The target is a rubredoxin from Rhodospirillales, or possibly one domain of it, with this sequence: MFEPLTAQDLAIVNQLADVFTRIGDERMKDIGLYNHALKVEVVGFRPWQTEDGQNWIAGILVTPWFMNFMLLPKHPEQLAGTVAAQKRRVQMPCGEVVFTIGEVEEIGMYMAASLYSPMGRFDVHEMAIATAWAAVDKYFKVPEVEEPGGPVKP

Its partner is an 86-residue helical minibinder, which starts as: MTSKELRRAFDKALRRIERAARKLDIDPKVKKEVLRTVDAIGAQPSPDYAFARGQKLYLAKYMRKNGVSSRDIRKVMKEYRKLLSQ

Here is the predicted structure of the unmutated complex.
């Protein structure tokens, strides 16, 4: 049983989006592979427990230059002793997925699996978001949903 | 190897790719895009071999489409493969 996403966890997810927005604005937007139709958006982040019993904040990060499935540790010690770029195999409902260790100074270490790199196939942002939600359903085997969900503004 | 040592080795390998590209006698606009692509790999918060692999494919296709000789493409890709094999 998953614990609810805490305010602290939501803040980490939002900080992830902010960091990659900054990287995009400062370093990526002038490069041909950057898809100007897209923006940075987090999709479907939720508490998630892997088969080994560890707890993560799991979801999809969409950017103008990649779309990744992300596992953010609930506690930094979950990735103690690892280094960026190491591979980690994780059993998911969809099968075995190979993750790569990433590190962002503001957030610390996390695991990421590439879904798309680059993002040229997406003509509009809403297409990328719909694709991300389809991936959430596949990777998490999300219970049947009567209405498709996206981020809801207050 | 520590995260900092790995980052330094990754960046050193990127500089080798950059140097190989700078030595090419090719259209300046094409060279600029090659160098910007290499810079994008270094702009990620940590070494990201999956992203780097995707950009290798993009870059090879871009150079071929823009008339870069197979020989010159191989010079850049040789250094790129060294990066990806680390």
């Amino acid at each position: 049983m998953f614990e609810p996403l805490t305010a602290q966890d939501l803040a980490i997810v939002n900080q992830l989006a902010d960091v990659f927005t900054r990287i995009g604005d400062e370093r990526m937007k002038d490069i041909g592979l950057y898809n100007h139709a897209l923006k940075v958006e987090v999709v479907g982040f939720r508490p998630w427990q892997t088969e080994d019993g560890q707890n993560w904040i799991a979801g999809i990060l969409v950017t103008p230059w990649f779309m990744n499935f992300m596992l953010l540790p609930k506690h930094p010690e979950q990735l103690a002793g690892t280094v960026a770029a190491q591979k980690r195999r994780v059993q998911m409902p969809c099968g075995e997925v190979v993750f790569t260790i990433g590190e962002v100074e503001e957030i610390g270490m996390y695991m990421a699996a590439s879904l798309y790199s680059p993002m040229g196939r997406f003509d509009v942002h809403e297409m990328a978001i719909a694709t991300a939600w389809a991936a959430v359903d596949k990777y998490f085997k999300v219970p049947e949903v009567e209405e498709p969900g996206g981020p809801v503004k207050p | 190897m520590t995260s900092k040592e790995l980052r330094r080795a990754f960046d050193k390998a990127l500089r080798r790719i950059e140097r190989a590209a700078r030595k090419l006698d090719i259209d300046p606009k094409v060279k600029k895009e090659v160098l910007r692509t290499v810079d994008a790999i270094g702009a990620q918060p940590s070494p990201d071999y999956a992203f780097a692999r995707g950009q290798k494919l993009y870059l090879a296709k871009y150079m071929r489409k823009n008339g870069v000789s197979s020989r010159d493409i191989r010079k850049v890709m040789k250094e790129y493969r060294k990066l990806l094999s680390q």

The site includes the target's helical residues F20, I23, R27 and M28, a loop running from D30 to L33, and W65, A85, E103, V104 and S117. The binder meets it mainly with its second and third helices and the loop between them. Every structure and binding outcome here comes from computation, and none is measured.

Each step mutates the best design so far, and its mutations carry forward only where stated. Target residues are always marked as such below; all others are the binder's.

Does A40W leave the binder holding the target better or worse than the starting design?

Prediction: Far worse. A40, in the second helix, rests against target M28. With tryptophan there, no reliable bound arrangement emerges, which suggests that the large ring has too little room.

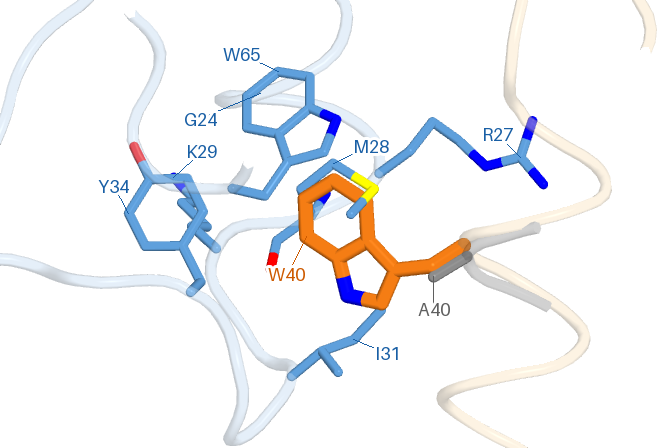
A40W overlaid on the earlier pose, with the old side chain gray, the new one orange and target residues, including R27, M28, I31 and W65, blue. Dashes in these pictures mark polar contacts in a single prediction; the description keeps to bonds found in a majority of the models.

Might the Y58W variant be expected to bind the target more poorly?

Prediction: No; it should bind far better. Y58, in the third helix, lies against target L33, while tryptophan also reaches target G32 and P118. R36 gains packing against target D30, and F51 against target L33, though Q55 loses its hydrogen bond to target S117. The broader ring probably covers these loops more fully. Y58W is carried forward.

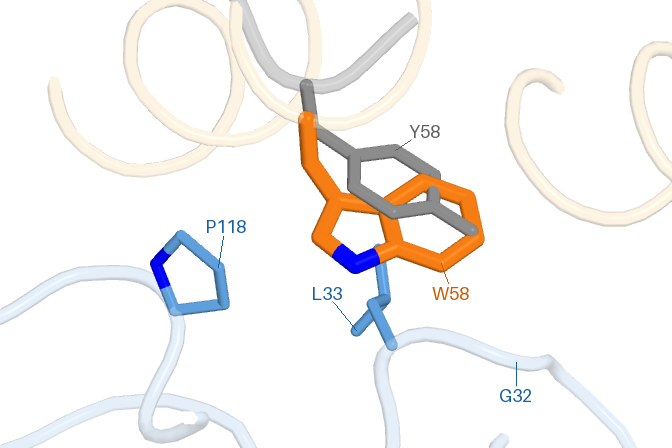
Y58W beside target G32, L33 and P118.

Do R36K and Q44L together leave the binder's affinity intact?

Prediction: No, computed affinity drops. In the second helix, lysine keeps arginine's hydrogen bond to the backbone of target D30 but loses the packing. In the loop, leucine still touches target W65 but cannot form glutamine's hydrogen bond to it. Either loss could matter, despite new contacts from A40 to target I31 and F51 to target M28.

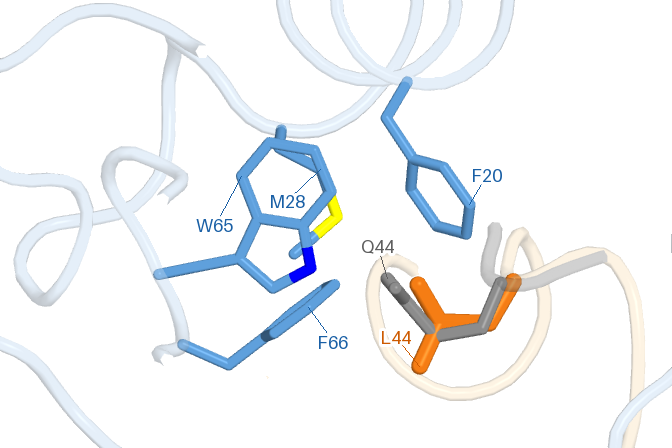
Q44L with target F20, M28, W65 and F66.

Are Q55F and W58H expected to increase affinity for the target?

Prediction: No; a large decrease is expected. Both original residues sit in the third helix and touch target L33, and the variant cannot be placed on the target with confidence. Histidine may cover too little of tryptophan's patch, or phenylalanine may crowd it; the pair leaves this open.

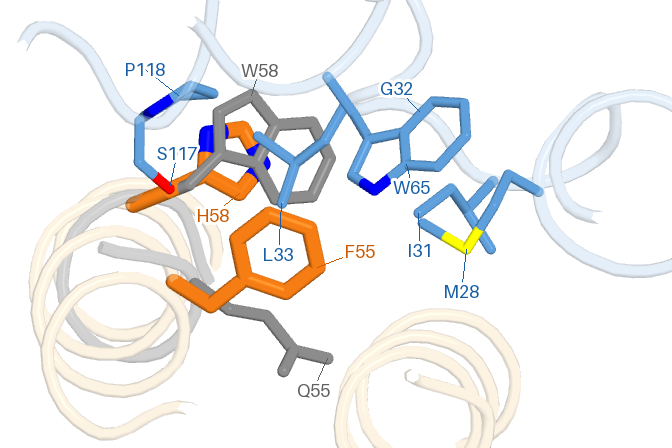
Q55F and W58H near target G32, L33, S117 and P118.

Suppose T37V and P45W are introduced. What happens to binding?

Prediction: It probably weakens greatly. T37, in the second helix, only grazes target I31 and L33, whereas the loop's P45 nestles against target F20, I23 and V104. The variant has no dependable pose. Compact proline may suit that hydrophobic patch better than tryptophan, though T37V could contribute.

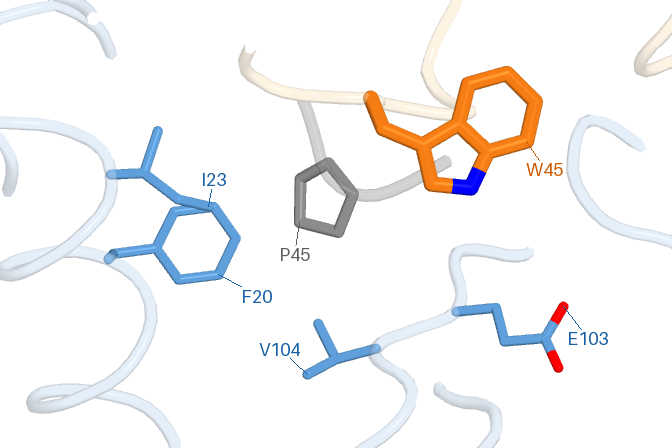
P45W overlaid on the earlier pose, with target F20, I23, E103 and V104.

With S3A and W58Y, is binding better or worse than in the best design so far?

Prediction: Worse. S3, in the first helix, brushes target V83, A84 and E103, while alanine makes no lasting contact. Of tryptophan's partners, tyrosine retains only target P118. The binder shifts, gaining a hydrogen bond from the A43 backbone to target R27 but losing those from E33 and R36 to the target's G32 and D30 backbone. This fits the earlier preference for W58, although S3A may share responsibility.

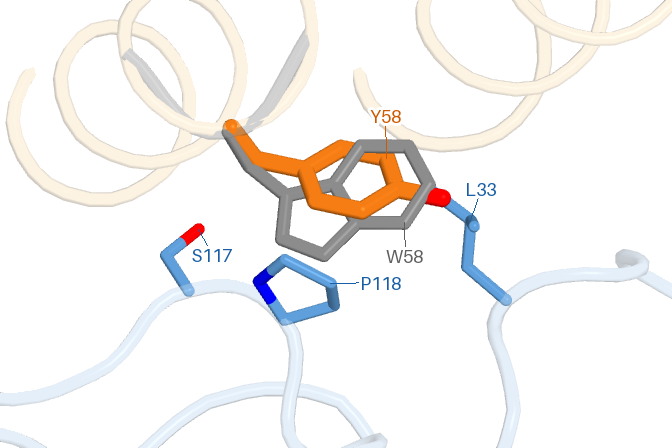
W58Y near target L33, S117 and P118, with the old binder overlaid on the new pose.

Might a variant carrying V38I and A50G bind more poorly?

Prediction: Yes, poorer binding is expected. Position 38, in the second helix, has no consistent target contact with either side chain. A50, in the third, lightly touches target S114 and S117, and glycine does not. Glycine may also loosen the helix, but these faint contacts explain little.

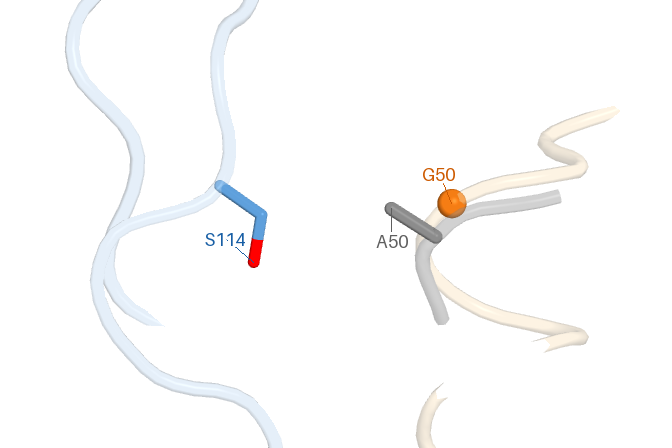
A50G beside target S114.

Does affinity remain intact after D39M?

Prediction: No, modelled affinity falls. D39, in the second helix, forms a salt bridge with target R27. Uncharged methionine finds no stable partner on the target, so the missing charge pair is the likely cause.

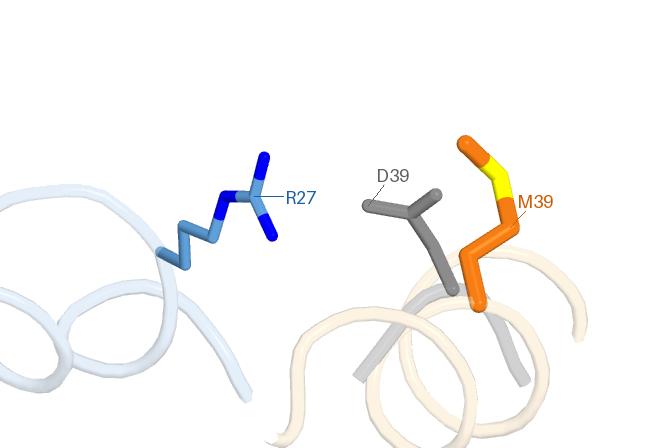
D39M beside target R27.

Is A40W expected to raise affinity now that the binder carries W58?

Prediction: No; a steep decrease is expected. Alanine's contact with target M28 again gives way to an uncertain pose. Better packing at position 58 apparently cannot make up for so much bulk at 40.

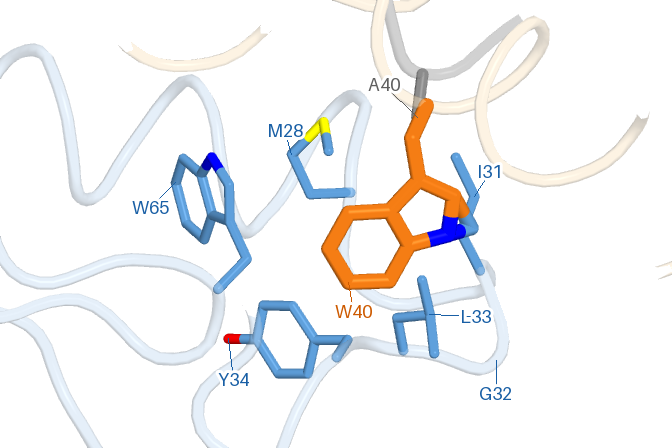
A40W among target M28, I31, L33 and W65.

Suppose the binder receives S3L. How does its binding respond?

Prediction: It likely becomes much weaker. Of serine's faint contacts with target V83, A84 and E103, leucine keeps only the last. The binder moves: E33 loses its hydrogen bond to the target G32 backbone, and R36 switches there from target D30. A larger, nonpolar side chain at this edge seems to disturb how the whole binder sits.

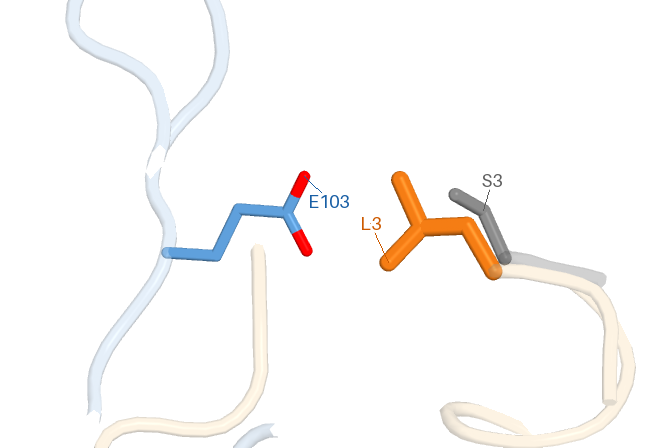
S3L near target E103, with the old binder overlaid on the new pose.

Do L6E and Q55R leave the binder gripping the target more or less tightly than the best design so far?

Prediction: Far less tightly. L6, in the first helix, skims target V83, A84 and A85, and glutamate settles against target V83. Arginine, like Q55, touches target L33. Both mutations put charge beside hydrophobic side chains, which is plausibly costly. Some contacts form elsewhere, but target G32 loses its hydrogen bond from E33 and its packing with W58.

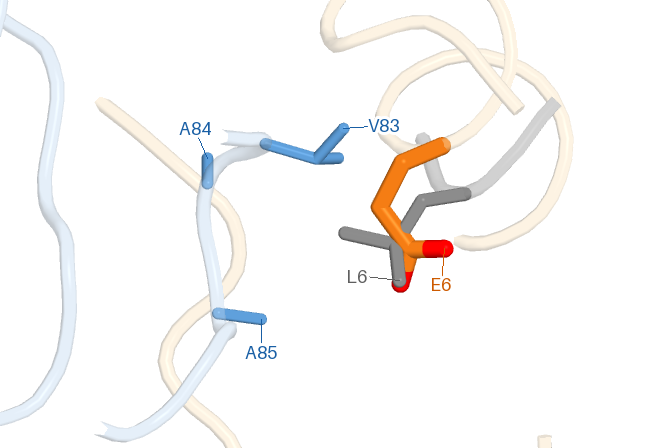
L6E with target V83, A84 and A85.

Might F51W be expected to weaken binding?

Prediction: Yes, weaker binding is expected. F51, in the third helix, sits against target L33 and W65. Tryptophan keeps both, adds target M28 and F66, and hydrogen-bonds to target S117 and the target W65 backbone. These gains do not explain the result; perhaps the larger ring fits only with strain.

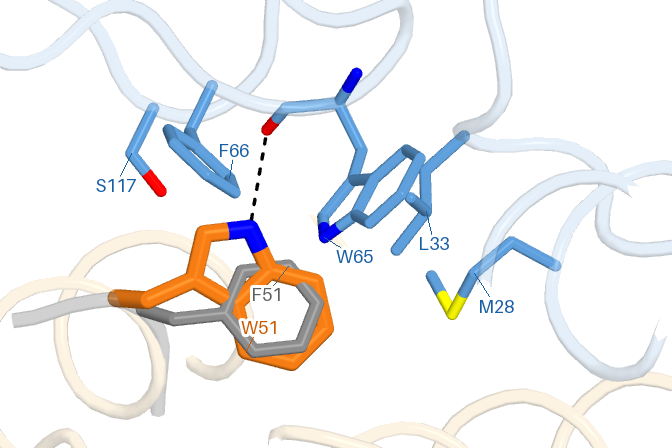
F51W among target M28, L33, W65, F66 and S117.

Do A43Y and Y49W preserve the binder's affinity?

Prediction: No, computed affinity drops sharply. In the second helix, tyrosine keeps A43's contact with target R27 and adds target I23. In the third, tryptophan loses Y49's contact with target A85. Between them, S46 gives up its hydrogen bond and packing with target E103. Either enlargement could be unsettling the binder's loop.

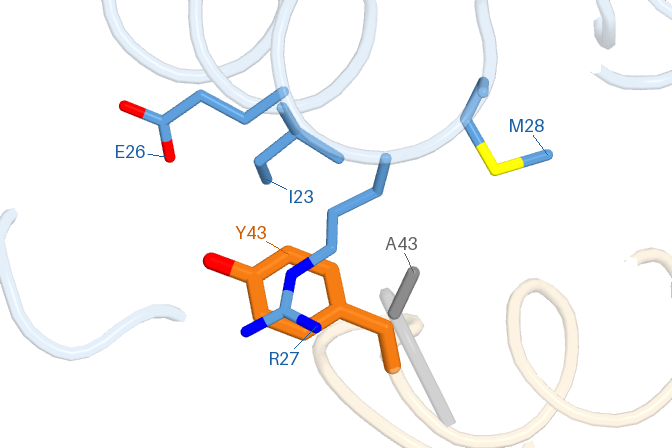
A43Y beside target I23, E26, R27 and M28.

Are L6V and A40G expected to increase affinity?

Prediction: Yes, an increase is expected. Valine packs against target V83, which leucine only brushes, while glycine trades alanine's packing on target M28 for a light touch on target M28 and I31. F51 now reaches target M28, and S3 hydrogen-bonds to the target A84 backbone. Smaller residues may let the binder sit closer, though neither mutation is tested alone. Both are carried forward.

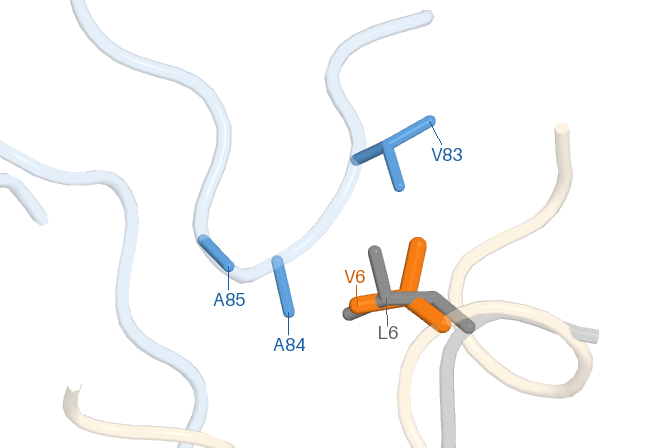
L6V with target V83, A84 and A85.

If S46N is introduced, what becomes of binding?

Prediction: It probably weakens a great deal. In the loop, asparagine retains serine's packing on target E103 and the hydrogen bond to its backbone, and adds contact with target G102 and a hydrogen bond to target Y110. However, D39 loses its salt bridge to target R27, and E33 its bond to target G32. Accommodating the longer side chain may cost these interactions elsewhere.

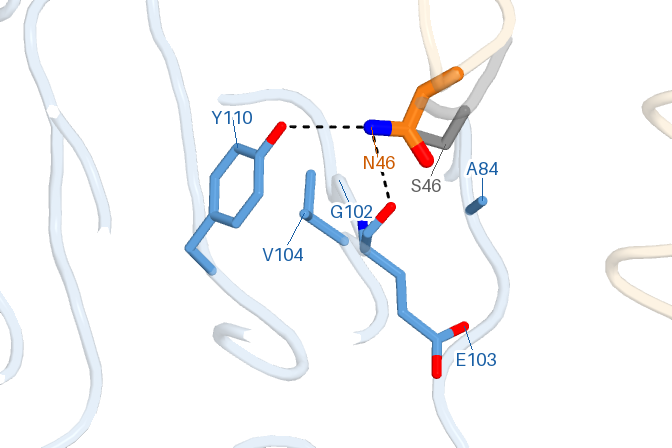
S46N with target G102, E103, V104 and Y110.

Does W58V leave binding better or worse than in the best design so far?

Prediction: Much worse. Valine touches target P118 but loses tryptophan's contacts with target G32 and L33. The D39 salt bridge and F51's contact with target M28 also disappear. Hydrophobicity alone seems insufficient here without the reach of a broad ring.

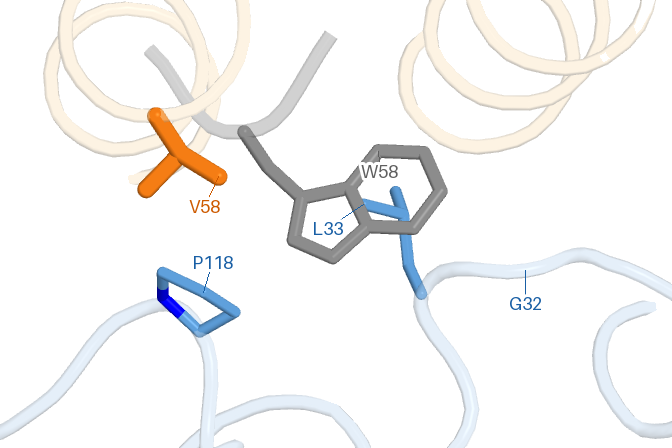
W58V beside target G32, L33 and P118.

Might M1F together with S3N make for a poorer binder?

Prediction: Yes, binding should be poorer. At the chain's start, phenylalanine grazes target V83 just as methionine does. Asparagine keeps S3's hydrogen bond to the target A84 backbone, adds one to target E103 and packs against target V83. Meanwhile F51 loses target L33. That loss may matter, but the contacts offer no clear explanation.

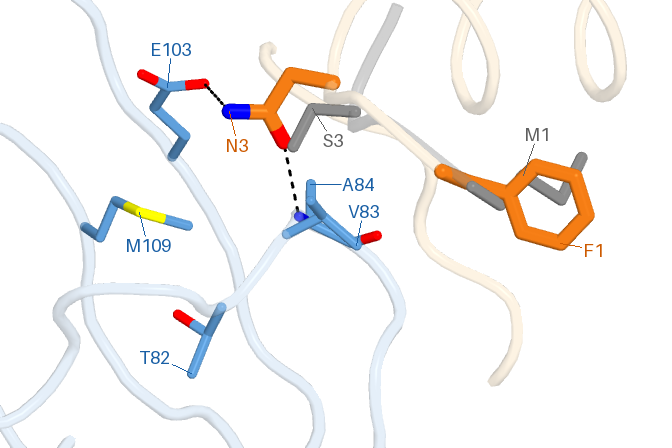
S3N and M1F near target T82, V83, A84, E103 and M109.

Is affinity left intact by G40M and G54I?

Prediction: No, modelled affinity falls steeply. Methionine presses against target M28, I31, L33 and W65, where glycine makes little contact. In the third helix, G54 skims target S117 and P118, and isoleucine only the former. Despite other gains, E33 and R36 lose their hydrogen bonds to the target backbone. Bulk at either position may push the binder off that loop.

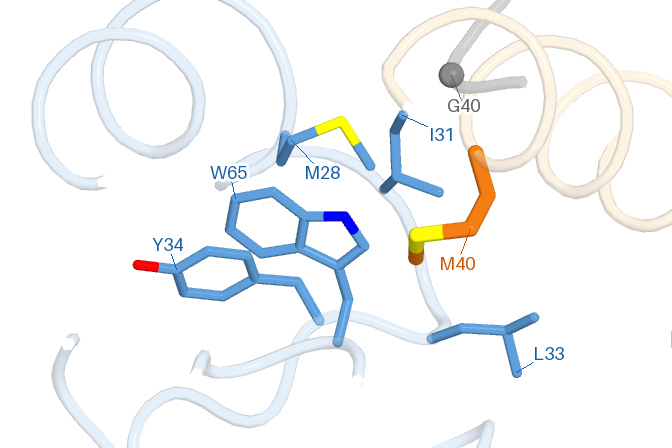
G40M among target M28, I31, L33, Y34 and W65.

Is Q55V expected to increase the binder's affinity?

Prediction: Yes, a gain is expected. Valine lies against target L33 just as glutamine does, so the contacts alone do not account for it. A compact nonpolar side chain is plausibly a better neighbour for leucine than a flexible polar amide. Q55V is kept.

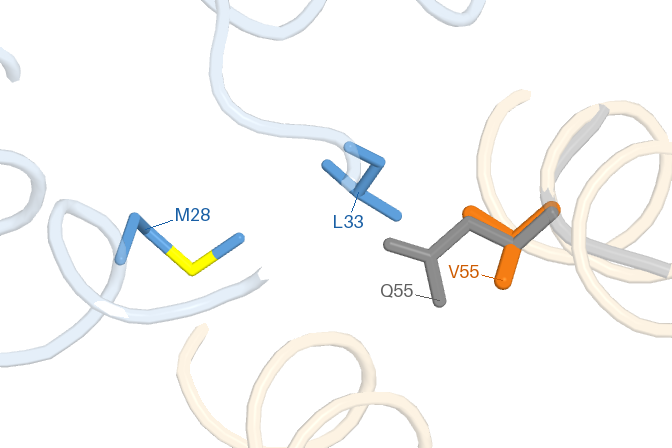
Q55V beside target M28 and L33.

The best design overall carries L6V, A40G, Q55V and Y58W. It is predicted to bind far better than the start, with a confidently modelled interface.

Its sequence is: MTSKEVRRAFDKALRRIERAARKLDIDPKVKKEVLRTVDGIGAQPSPDYAFARGVKLWLAKYMRKNGVSSRDIRKVMKEYRKLLSQ

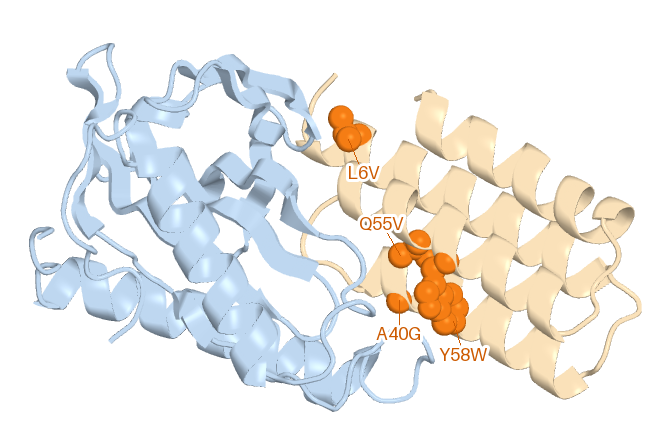
The final complex, with the target pale blue, the binder pale orange and the side chains that differ from the start as orange spheres.

What does this target want from a binder?

The predictions favor hydrophobic cover around target L33: tryptophan at 58, reaching target G32 and P118 as well, valine at 55, and phenylalanine at 51, which also meets target M28 and W65. The favored design also sets P45 against target F20, I23 and V104, Y49 against target A85 and V6 against target V83, although these positions are changed only in pairs.

Around that core, they favor an acidic residue at 39 facing target R27, and small serines at 3 and 46 bonding to the target backbone at A84 and E103. The hydrogen bonds from E33 to target G32, R36 to target D30 and Q44 to target W65 appear worth preserving, and position 40 does best as glycine or alanine.

They argue against bulk at 40, a small side chain at 58 and, less certainly, charges beside target V83 or L33. They also caution against enlarging a side chain just to add contacts: tryptophan at 51 and asparagine at 46 each touch more of the target, yet both lower the predicted affinity.